# Shaping a helical minibinder against an archaeal CN hydrolase domain protein

The target is a CN hydrolase domain-containing protein from a Candidatus Bathyarchaeota archaeon.

Target sequence: MGVGFITYAAMTPEFQVMSRPERAAAMERLKGQAAEHDVHMLMWGHPYGVNENLIIVYESGKGVENYNNMVLDDQNVYVDSRTTVAVLEY

Starting binder, 82 residues: DEERRRRRAREVLLMNMEFAVYIYERESPEDEERAEEAFDELREIIRNFVRKSGDPELEELLDRFEEAVAENGGRLLLFLAQ

Folding the sequences together gives this model.
């Protein structure tokens, strides 16, 4: 479909102490922030069996540059990340 | 904060460089011209990203990447393997 980005990340302390509804609201804000760059958050969750405690799957119809620009925005959900580029099948 | 953003920028730069190597190394013979165009386009995206960052460490990494491209004609696995 488009270029996918699979991000494994460490939640900020501020995000970690949020309640479930507060986390959902914060993720909706992050999703909205990404959408301003034409980067679309498809899903997020808490991975198991790895060191990171947050996973976010993004897709960009315009490629890597939009994702790169989005990453430079301020946000307070996660701190450390590693991101893999993928072709998503769905 | 600024340090968190710099760390994210470094991770993004490395991801972009790896993707560039993937494009170059995976081209089919029939589509070599399109693969070269995509590679060149991604390198320009990388240059712009580093310029926006203003980070001297990222500029150094970019310089080494560009040198590797010039020396190897895009055979860049040695660069990433260091």
């Amino acid at each position: 479909m488009g270029v996918g980005f699979i991000t494994y990340a460490a939640m900020t302390p501020e995000f970690q102490v949020m309640s479930r509804p507060e986390r959902a609201a914060a993720m909706e804000r992050l999703k909205g922030q990404a959408a301003e760059h034409d980067v679309h958050m498809l899903m997020w969750g808490h991975p198991y069996g790895v060191n990171e405690n947050l996973i976010i799957v993004y897709e960009s119809g315009k490629g890597v540059e939009n994702y790169n620009n989005m990453v430079l925005d301020d946000q307070n959900v996660y701190v450390d990340s590693r991101t893999t580029v993928a072709v998503l099948e769905y | 904060d600024e340090e968190r953003r710099r760390r994210r920028a470094r991770e993004v730069l490395l991801m972009n460089m790896e993707f560039a190597v993937y494009i170059y190394e995976r081209e089919s013979p029939e589509d070599e011209e399109r693969a070269e165009e995509a590679f060149d386009e991604l390198r320009e995206i990388i240059r712009n990203f580093v310029r926006k960052s203003g980070d001297p460490e990222l500029e150094e990494l970019l310089d080494r990447f560009e040198e590797a491209v010039a020396e190897n004609g895009g055979r860049l696995l040695l660069f990433l393997a260091q």

The site spans a target helix carrying V64 to L72, the following loop, and a strand surface including F5 and V79 to V85. It mixes hydrophobic side chains with polar and acidic ones. The binder's first helix runs across all three parts, while its second lies against the target helix.

All structures and binding effects here are computed predictions, not experimental measurements. Each trial alters the current lead, initially the starting binder, and is compared with it.

## Trial 1

The change V69->G removes a side chain in the binder's third helix that makes no steady target contact. Predicted affinity is essentially unchanged, and the change is not kept. Glycine makes no steady contact either. It generally destabilizes helices, but no cost to binding shows at this remote position.

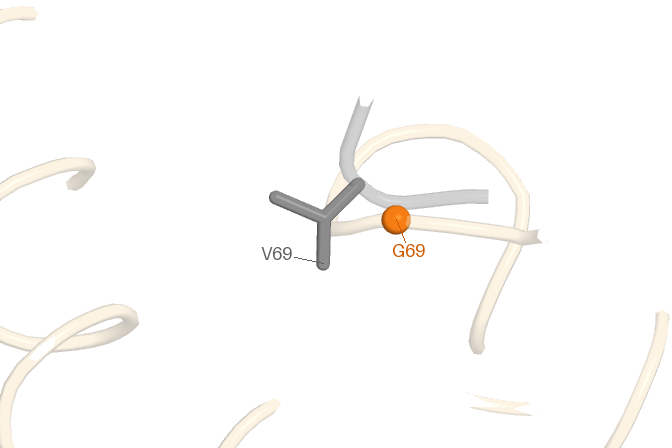
V69->G, with no target residue near enough to draw; close-ups show old side chains in gray, new ones in orange and target residues in blue. In every panel, a dashed line is a polar contact in that particular model; the text goes by what most predictions agree on, which may be fewer bonds.

## Trial 2

Three changes come together: R8->K, E11->Q and F49->N. Binder R8 hydrogen-bonds to the backbone of target V71 and D73 and rests on Y78. Binder E11 touches target S81, and F49 covers target N68 and L72.

The variant is predicted to bind far more weakly, has no reliable bound arrangement, and is dropped. Lysine offers fewer hydrogen-bond donors than arginine, and asparagine lacks the broad nonpolar face of phenylalanine. Either could matter, as could the lost charge at position 11.

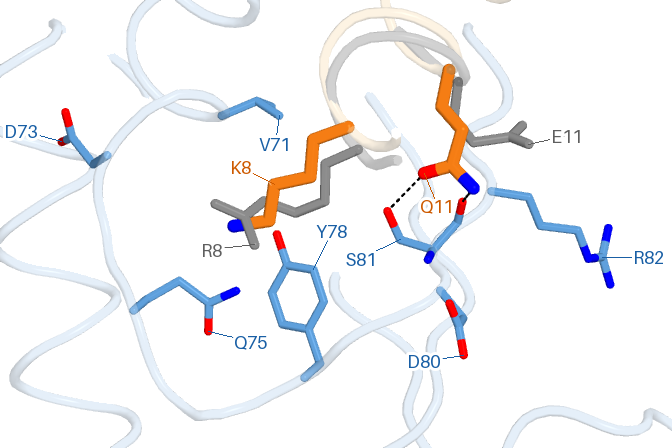
R8->K and E11->Q beside target V71, D73, Y78 and S81.

## Trial 3

Here V12->F accompanies F49->N. Binder V12 sits against target N68 and V71, and binder F49 against N68 and L72. Predicted affinity falls sharply, the binder cannot be placed with confidence, and the lead stays. A ring may crowd the space valine occupies, but F49->N is shared with trial 2 and could explain both results.

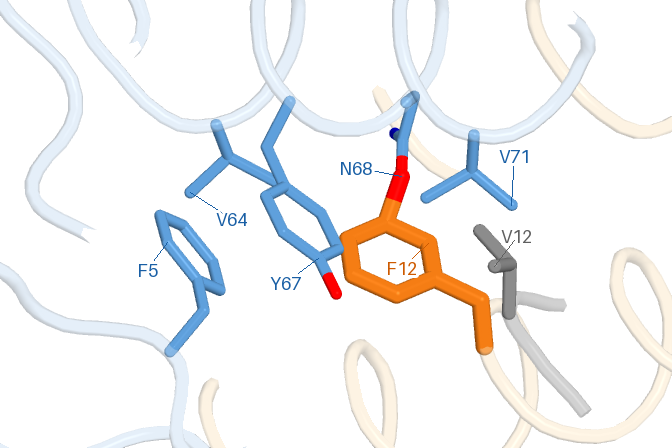
V12->F among target Y67, N68 and V71.

## Trial 4

R4->Q removes a positive charge from a binder residue lying against target V79. Predicted affinity holds about level, so the lead keeps arginine. Glutamine also touches V79, suggesting that this contact needs the side chain's carbon stem more than its charge.

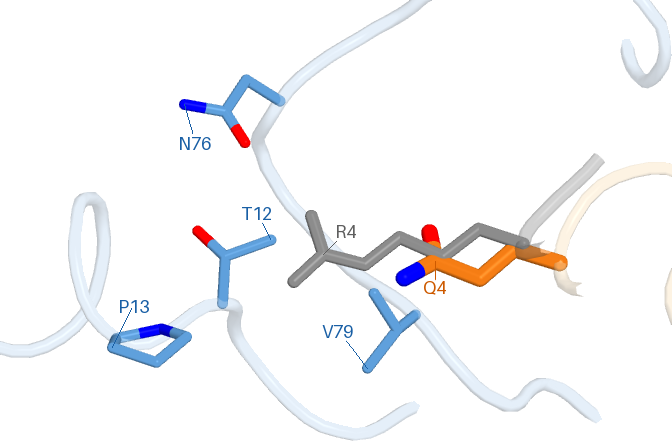
R4->Q near target T12, N76 and V79.

## Trial 5

F19->D and F49->G replace two binder rings. F19 covers target V64 and V85, while F49 covers target N68 and L72. The design is predicted to bind much more weakly and is set aside, with no dependable model of the complex. Aspartate would put a charge against two valines, and glycine would leave L72 exposed. Both are plausible costs, though the trial cannot separate them.

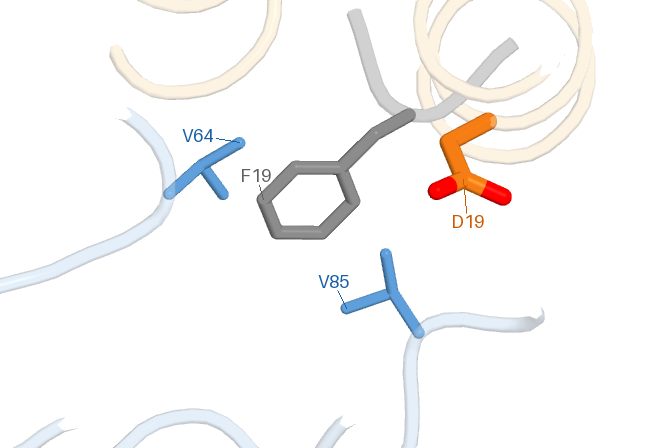
F19->D facing target V64 and V85.

## Trial 6

M15->R alters the binder residue nestled among target F5, Y67, T83 and V85. Predicted affinity is far lower, no convincing bound position emerges, and methionine stays. Because this is a single change, the loss belongs to position 15. Flexible, nonpolar methionine suits this largely hydrophobic pocket, whereas arginine would probably bury a charge without a partner.

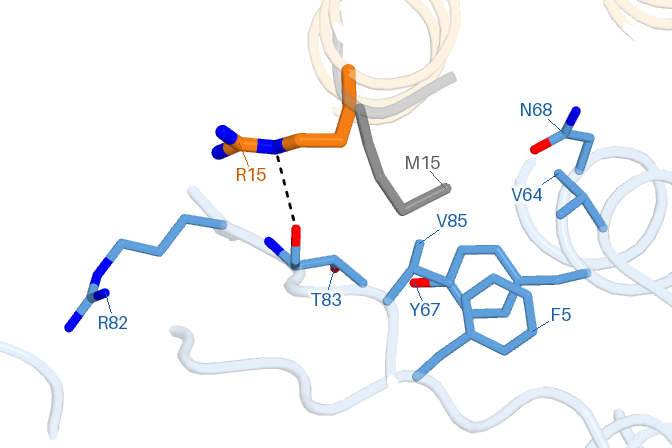
M15->R amid target F5, Y67, T83 and V85.

## Trial 7

R4->K is paired with N16->Y. Binder R4 touches target V79, and binder N16 hydrogen-bonds to target N68. Predicted affinity falls steeply, leaving the binding geometry uncertain and the lead unaltered. Since position 4 tolerated glutamine, tyrosine is the likelier cause: its bulk may not fit where asparagine makes a short polar link.

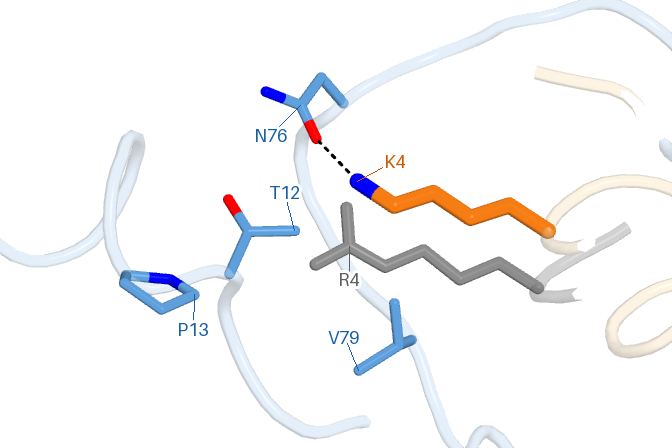
R4->K near target T12, N76 and V79.

## Trial 8

The changes are E11->D and N48->R. Binder E11 lies against target S81, and binder N48 only grazes target E65. The pair is predicted to bind more tightly and becomes the current lead.

Binder R48 forms a salt bridge with target E65. The shorter D11 hydrogen-bonds to the backbone of target S81, although it sits near the like charge of D80. Binder R7 and R8 gain contact with target V79, while R8 loses its bond to V71. Either new polar interaction could account for the gain.

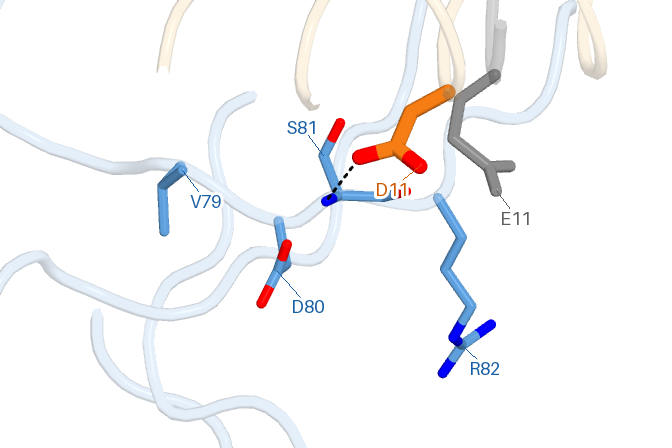
E11->D beside target D80, S81 and R82.

## Trial 9

R8->Q comes with D11->L. Binder R8 bonds to the backbone of target D73 and lies along Q75, Y78 and V79; binder D11 bonds to the backbone of target S81. Predicted affinity is much lower, and neither change is retained.

Binder Q8 now bonds to target S81, and L11 rests against D80, unable to hydrogen-bond through its side chain. Binder R4, R5 and R7 also lose contacts, suggesting that the start of the helix has shifted.

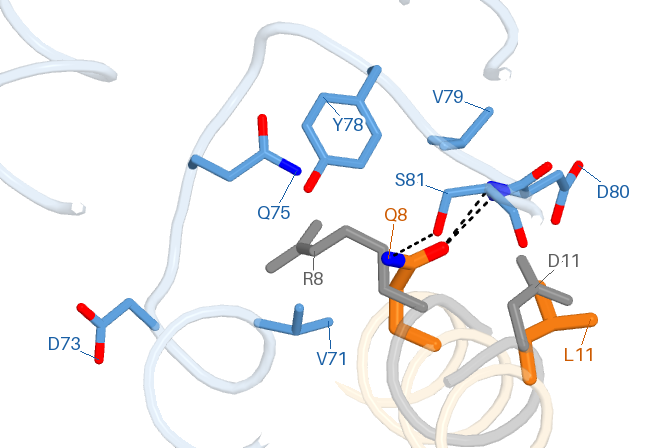
R8->Q and D11->L with target D73, Y78, D80 and S81.

## Trial 10

This trial combines F19->V and F49->Y. Binder F19 spans target V64 and V85, and binder F49 lies on target N68 and L72. The result is predicted to bind far more weakly, so both phenylalanines remain.

Tyrosine preserves both contacts, but valine reaches only V85. Binder R7 and R8 also leave target V79, with R8 gaining contact with V71. Poorer coverage at position 19 is a plausible cause, though the added hydroxyl at 49 may contribute.

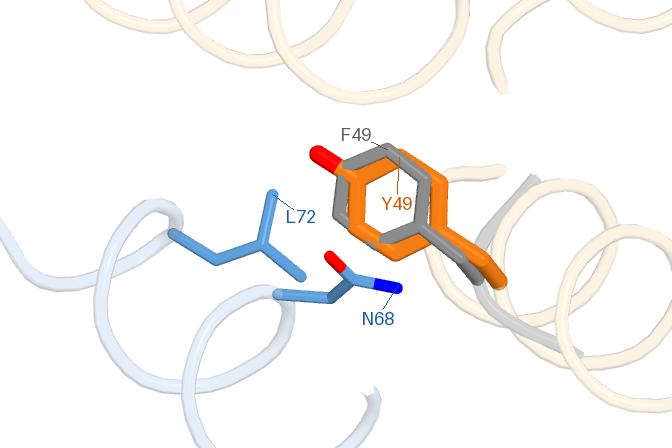
F49->Y against target N68 and L72.

## Trial 11

S53->T adds a methyl group to a binder residue that just brushes target L72. Predicted affinity rises, and this variant becomes the current lead. Threonine still hardly reaches L72, so direct contact does not explain the gain. Binder R8 recovers its bond to the backbone of target V71, perhaps through a small adjustment in how the helices sit.

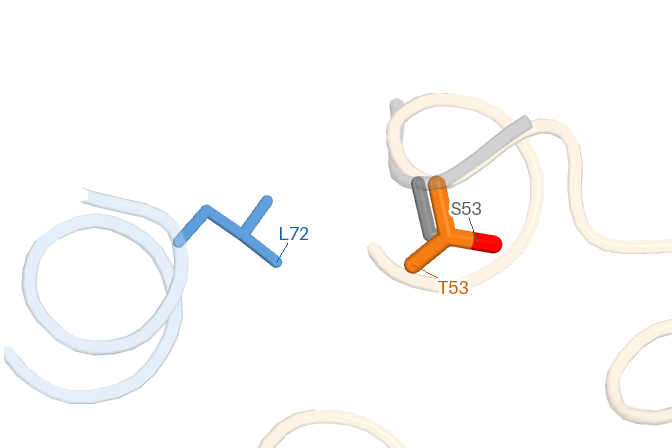
S53->T next to target L72.

## Trial 12

The changes are R4->Q, A9->L and Y24->A. In the current lead, binder R4 touches target T12 and V79, forms a salt bridge with E14 and hydrogen-bonds to N76. Binder A9 skims target V71 and L72, and Y24 has no steady target contact. Predicted affinity is about the same, and the set is not adopted.

Binder L9 settles on target V71 and L72, while Q4 keeps only V79. Elsewhere, binder D11 and V12 gain contacts, but R5 loses one and R8 gives up its bond to target D73. Gains and losses may cancel.

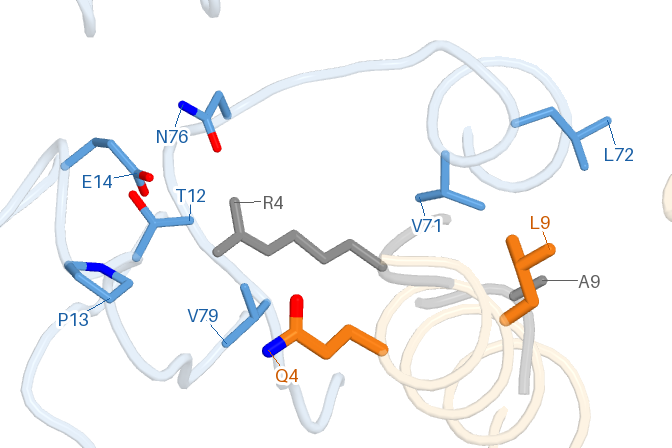
R4->Q and A9->L with target E14, V71, L72, N76 and V79.

## Trial 13

Y24->A, L42->Q and L62->A alter one residue in each binder helix, none in steady contact with the target. Predicted affinity is higher, and all three enter the current lead.

Binder Q42 only grazes target V64, and neither alanine makes a steady contact. Binder V12 gains target Y67, while R8 loses its bond to V71. These contacts leave the improvement unexplained; a shift in the binder's own packing is possible.

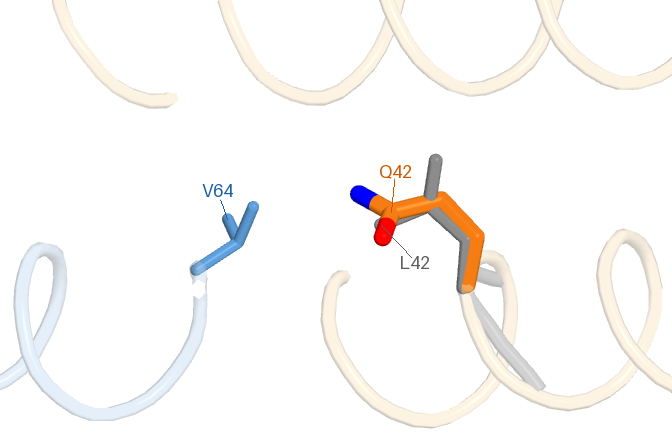
L42->Q near target V64.

## Trial 14

R4->Q is now combined with E18->S and I23->L. Binder R4 engages target T12, E14, N76 and V79, while E18 and I23 make no steady target contact. The variant is predicted to bind more weakly and is not kept.

Binder Q4 retains only target V79, and R7 and R8 lose their hold on that valine, although R8 and D11 gain hydrogen bonds. R4->Q appeared in two neutral trials, so the other changes or the altered background probably play a part.

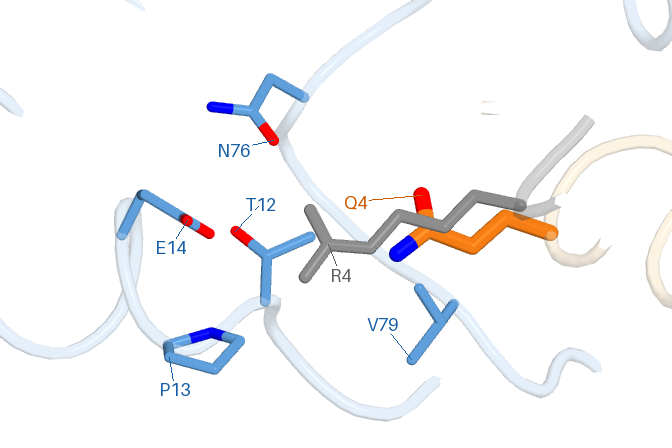
R4->Q beside target T12, E14, N76 and V79.

## Trial 15

R8->Q, F19->L and K52->R arrive together. Binder R8 holds the target loop at D73, Q75 and Y78 and touches V79. Binder F19 covers target V64 and V85, and K52 bonds to target N69 and touches L72. Predicted affinity falls a long way, leaving the lead in place.

Binder R52 keeps lysine's contacts and adds a salt bridge to target E65. However, Q8 touches only target V71, L19 reaches only V64, and binder R4 loses its salt bridge. These losses appear to outweigh the new ion pair.

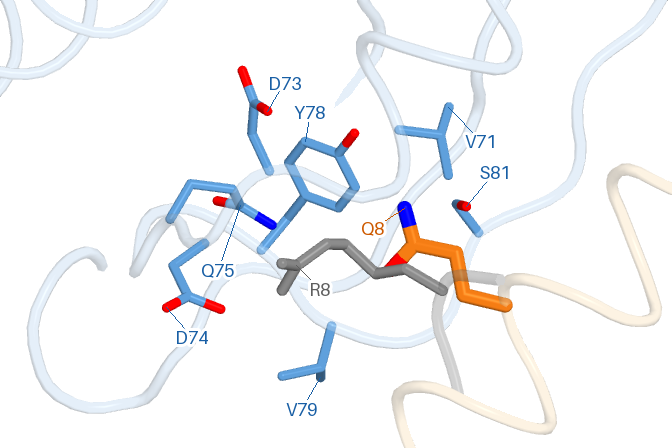
R8->Q with target V71, D73, Q75, Y78 and V79.

## Trial 16

R6->K changes a binder residue with no steady target contact. Predicted affinity barely moves, and arginine is retained. Lysine likewise stays clear of the target and preserves the charge, which likely explains the tolerance.

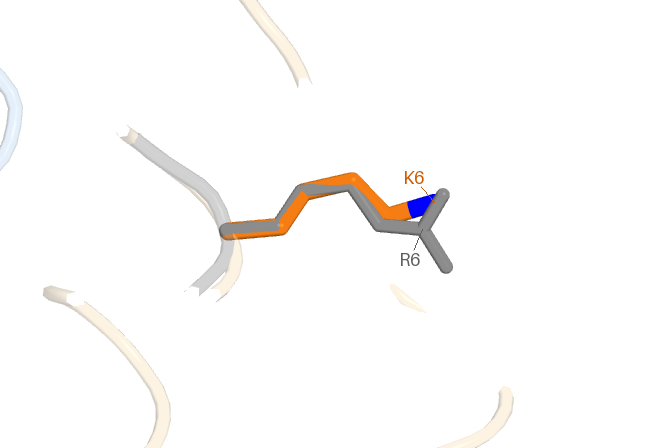
R6->K, with no target residue close enough to show.

## Trial 17

R8->E and R48->I replace two binder arginines. R8 bonds to the backbone of target D73 and lies on Q75, Y78 and V79, while R48 pairs with target E65. Predicted affinity is far lower, and both changes are discarded.

Binder E8 moves to target V79 and D80, bonding to the latter's backbone, and I48 scarcely touches E65. Binder D11 gains contacts, but R4 loses target T12, E14 and N76. Removing two positive charges beside an acidic surface probably costs attraction as well as specific bonds.

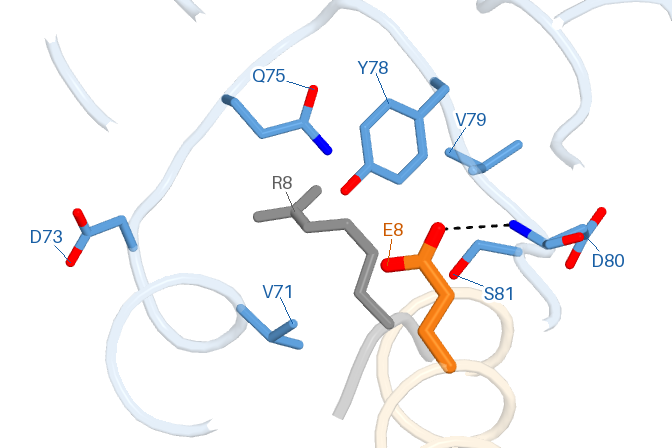
R8->E among target D73, Y78, V79 and D80.

## The final design

The best design is the lead from trial 13, carrying E11->D, N48->R, S53->T, Y24->A, L42->Q and L62->A. It is predicted to bind far more tightly than the starting binder, with a confidently modelled interface.

Final sequence: DEERRRRRARDVLLMNMEFAVYIAERESPEDEERAEEAFDEQREIIRRFVRKTGDPELEELADRFEEAVAENGGRLLLFLAQ

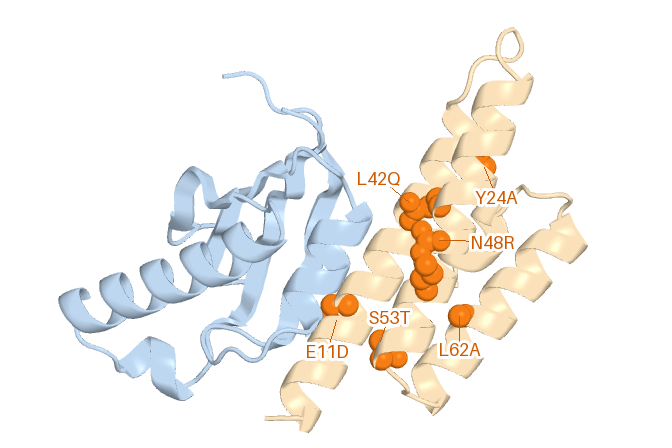
The final complex, with the target in pale blue, the binder in pale orange and side chains differing from the start as orange spheres.

## What this target wants

The predictions favor a nonpolar center: binder M15 in the pocket of target F5, Y67, T83 and V85, F19 spanning V64 and V85, F49 over N68 and L72, and compact V12 against Y67, N68 and V71. Only position 15 was tested alone, so the other preferences are less certain.

Around that center, they favor arginine at binder position 8 for the target's D73 loop, small polar residues at 11 and 16 for target S81 and N68, and arginine at 48 for target E65. Threonine is preferred to serine at binder position 53, while position 4 can tolerate glutamine.

The modelled results argue against a charge in the methionine pocket, smaller side chains at binder positions 19 and 49, bulky rings at 12 and 16, and replacing R8. They also favor judging the whole interface, since an added salt bridge can accompany a large predicted loss.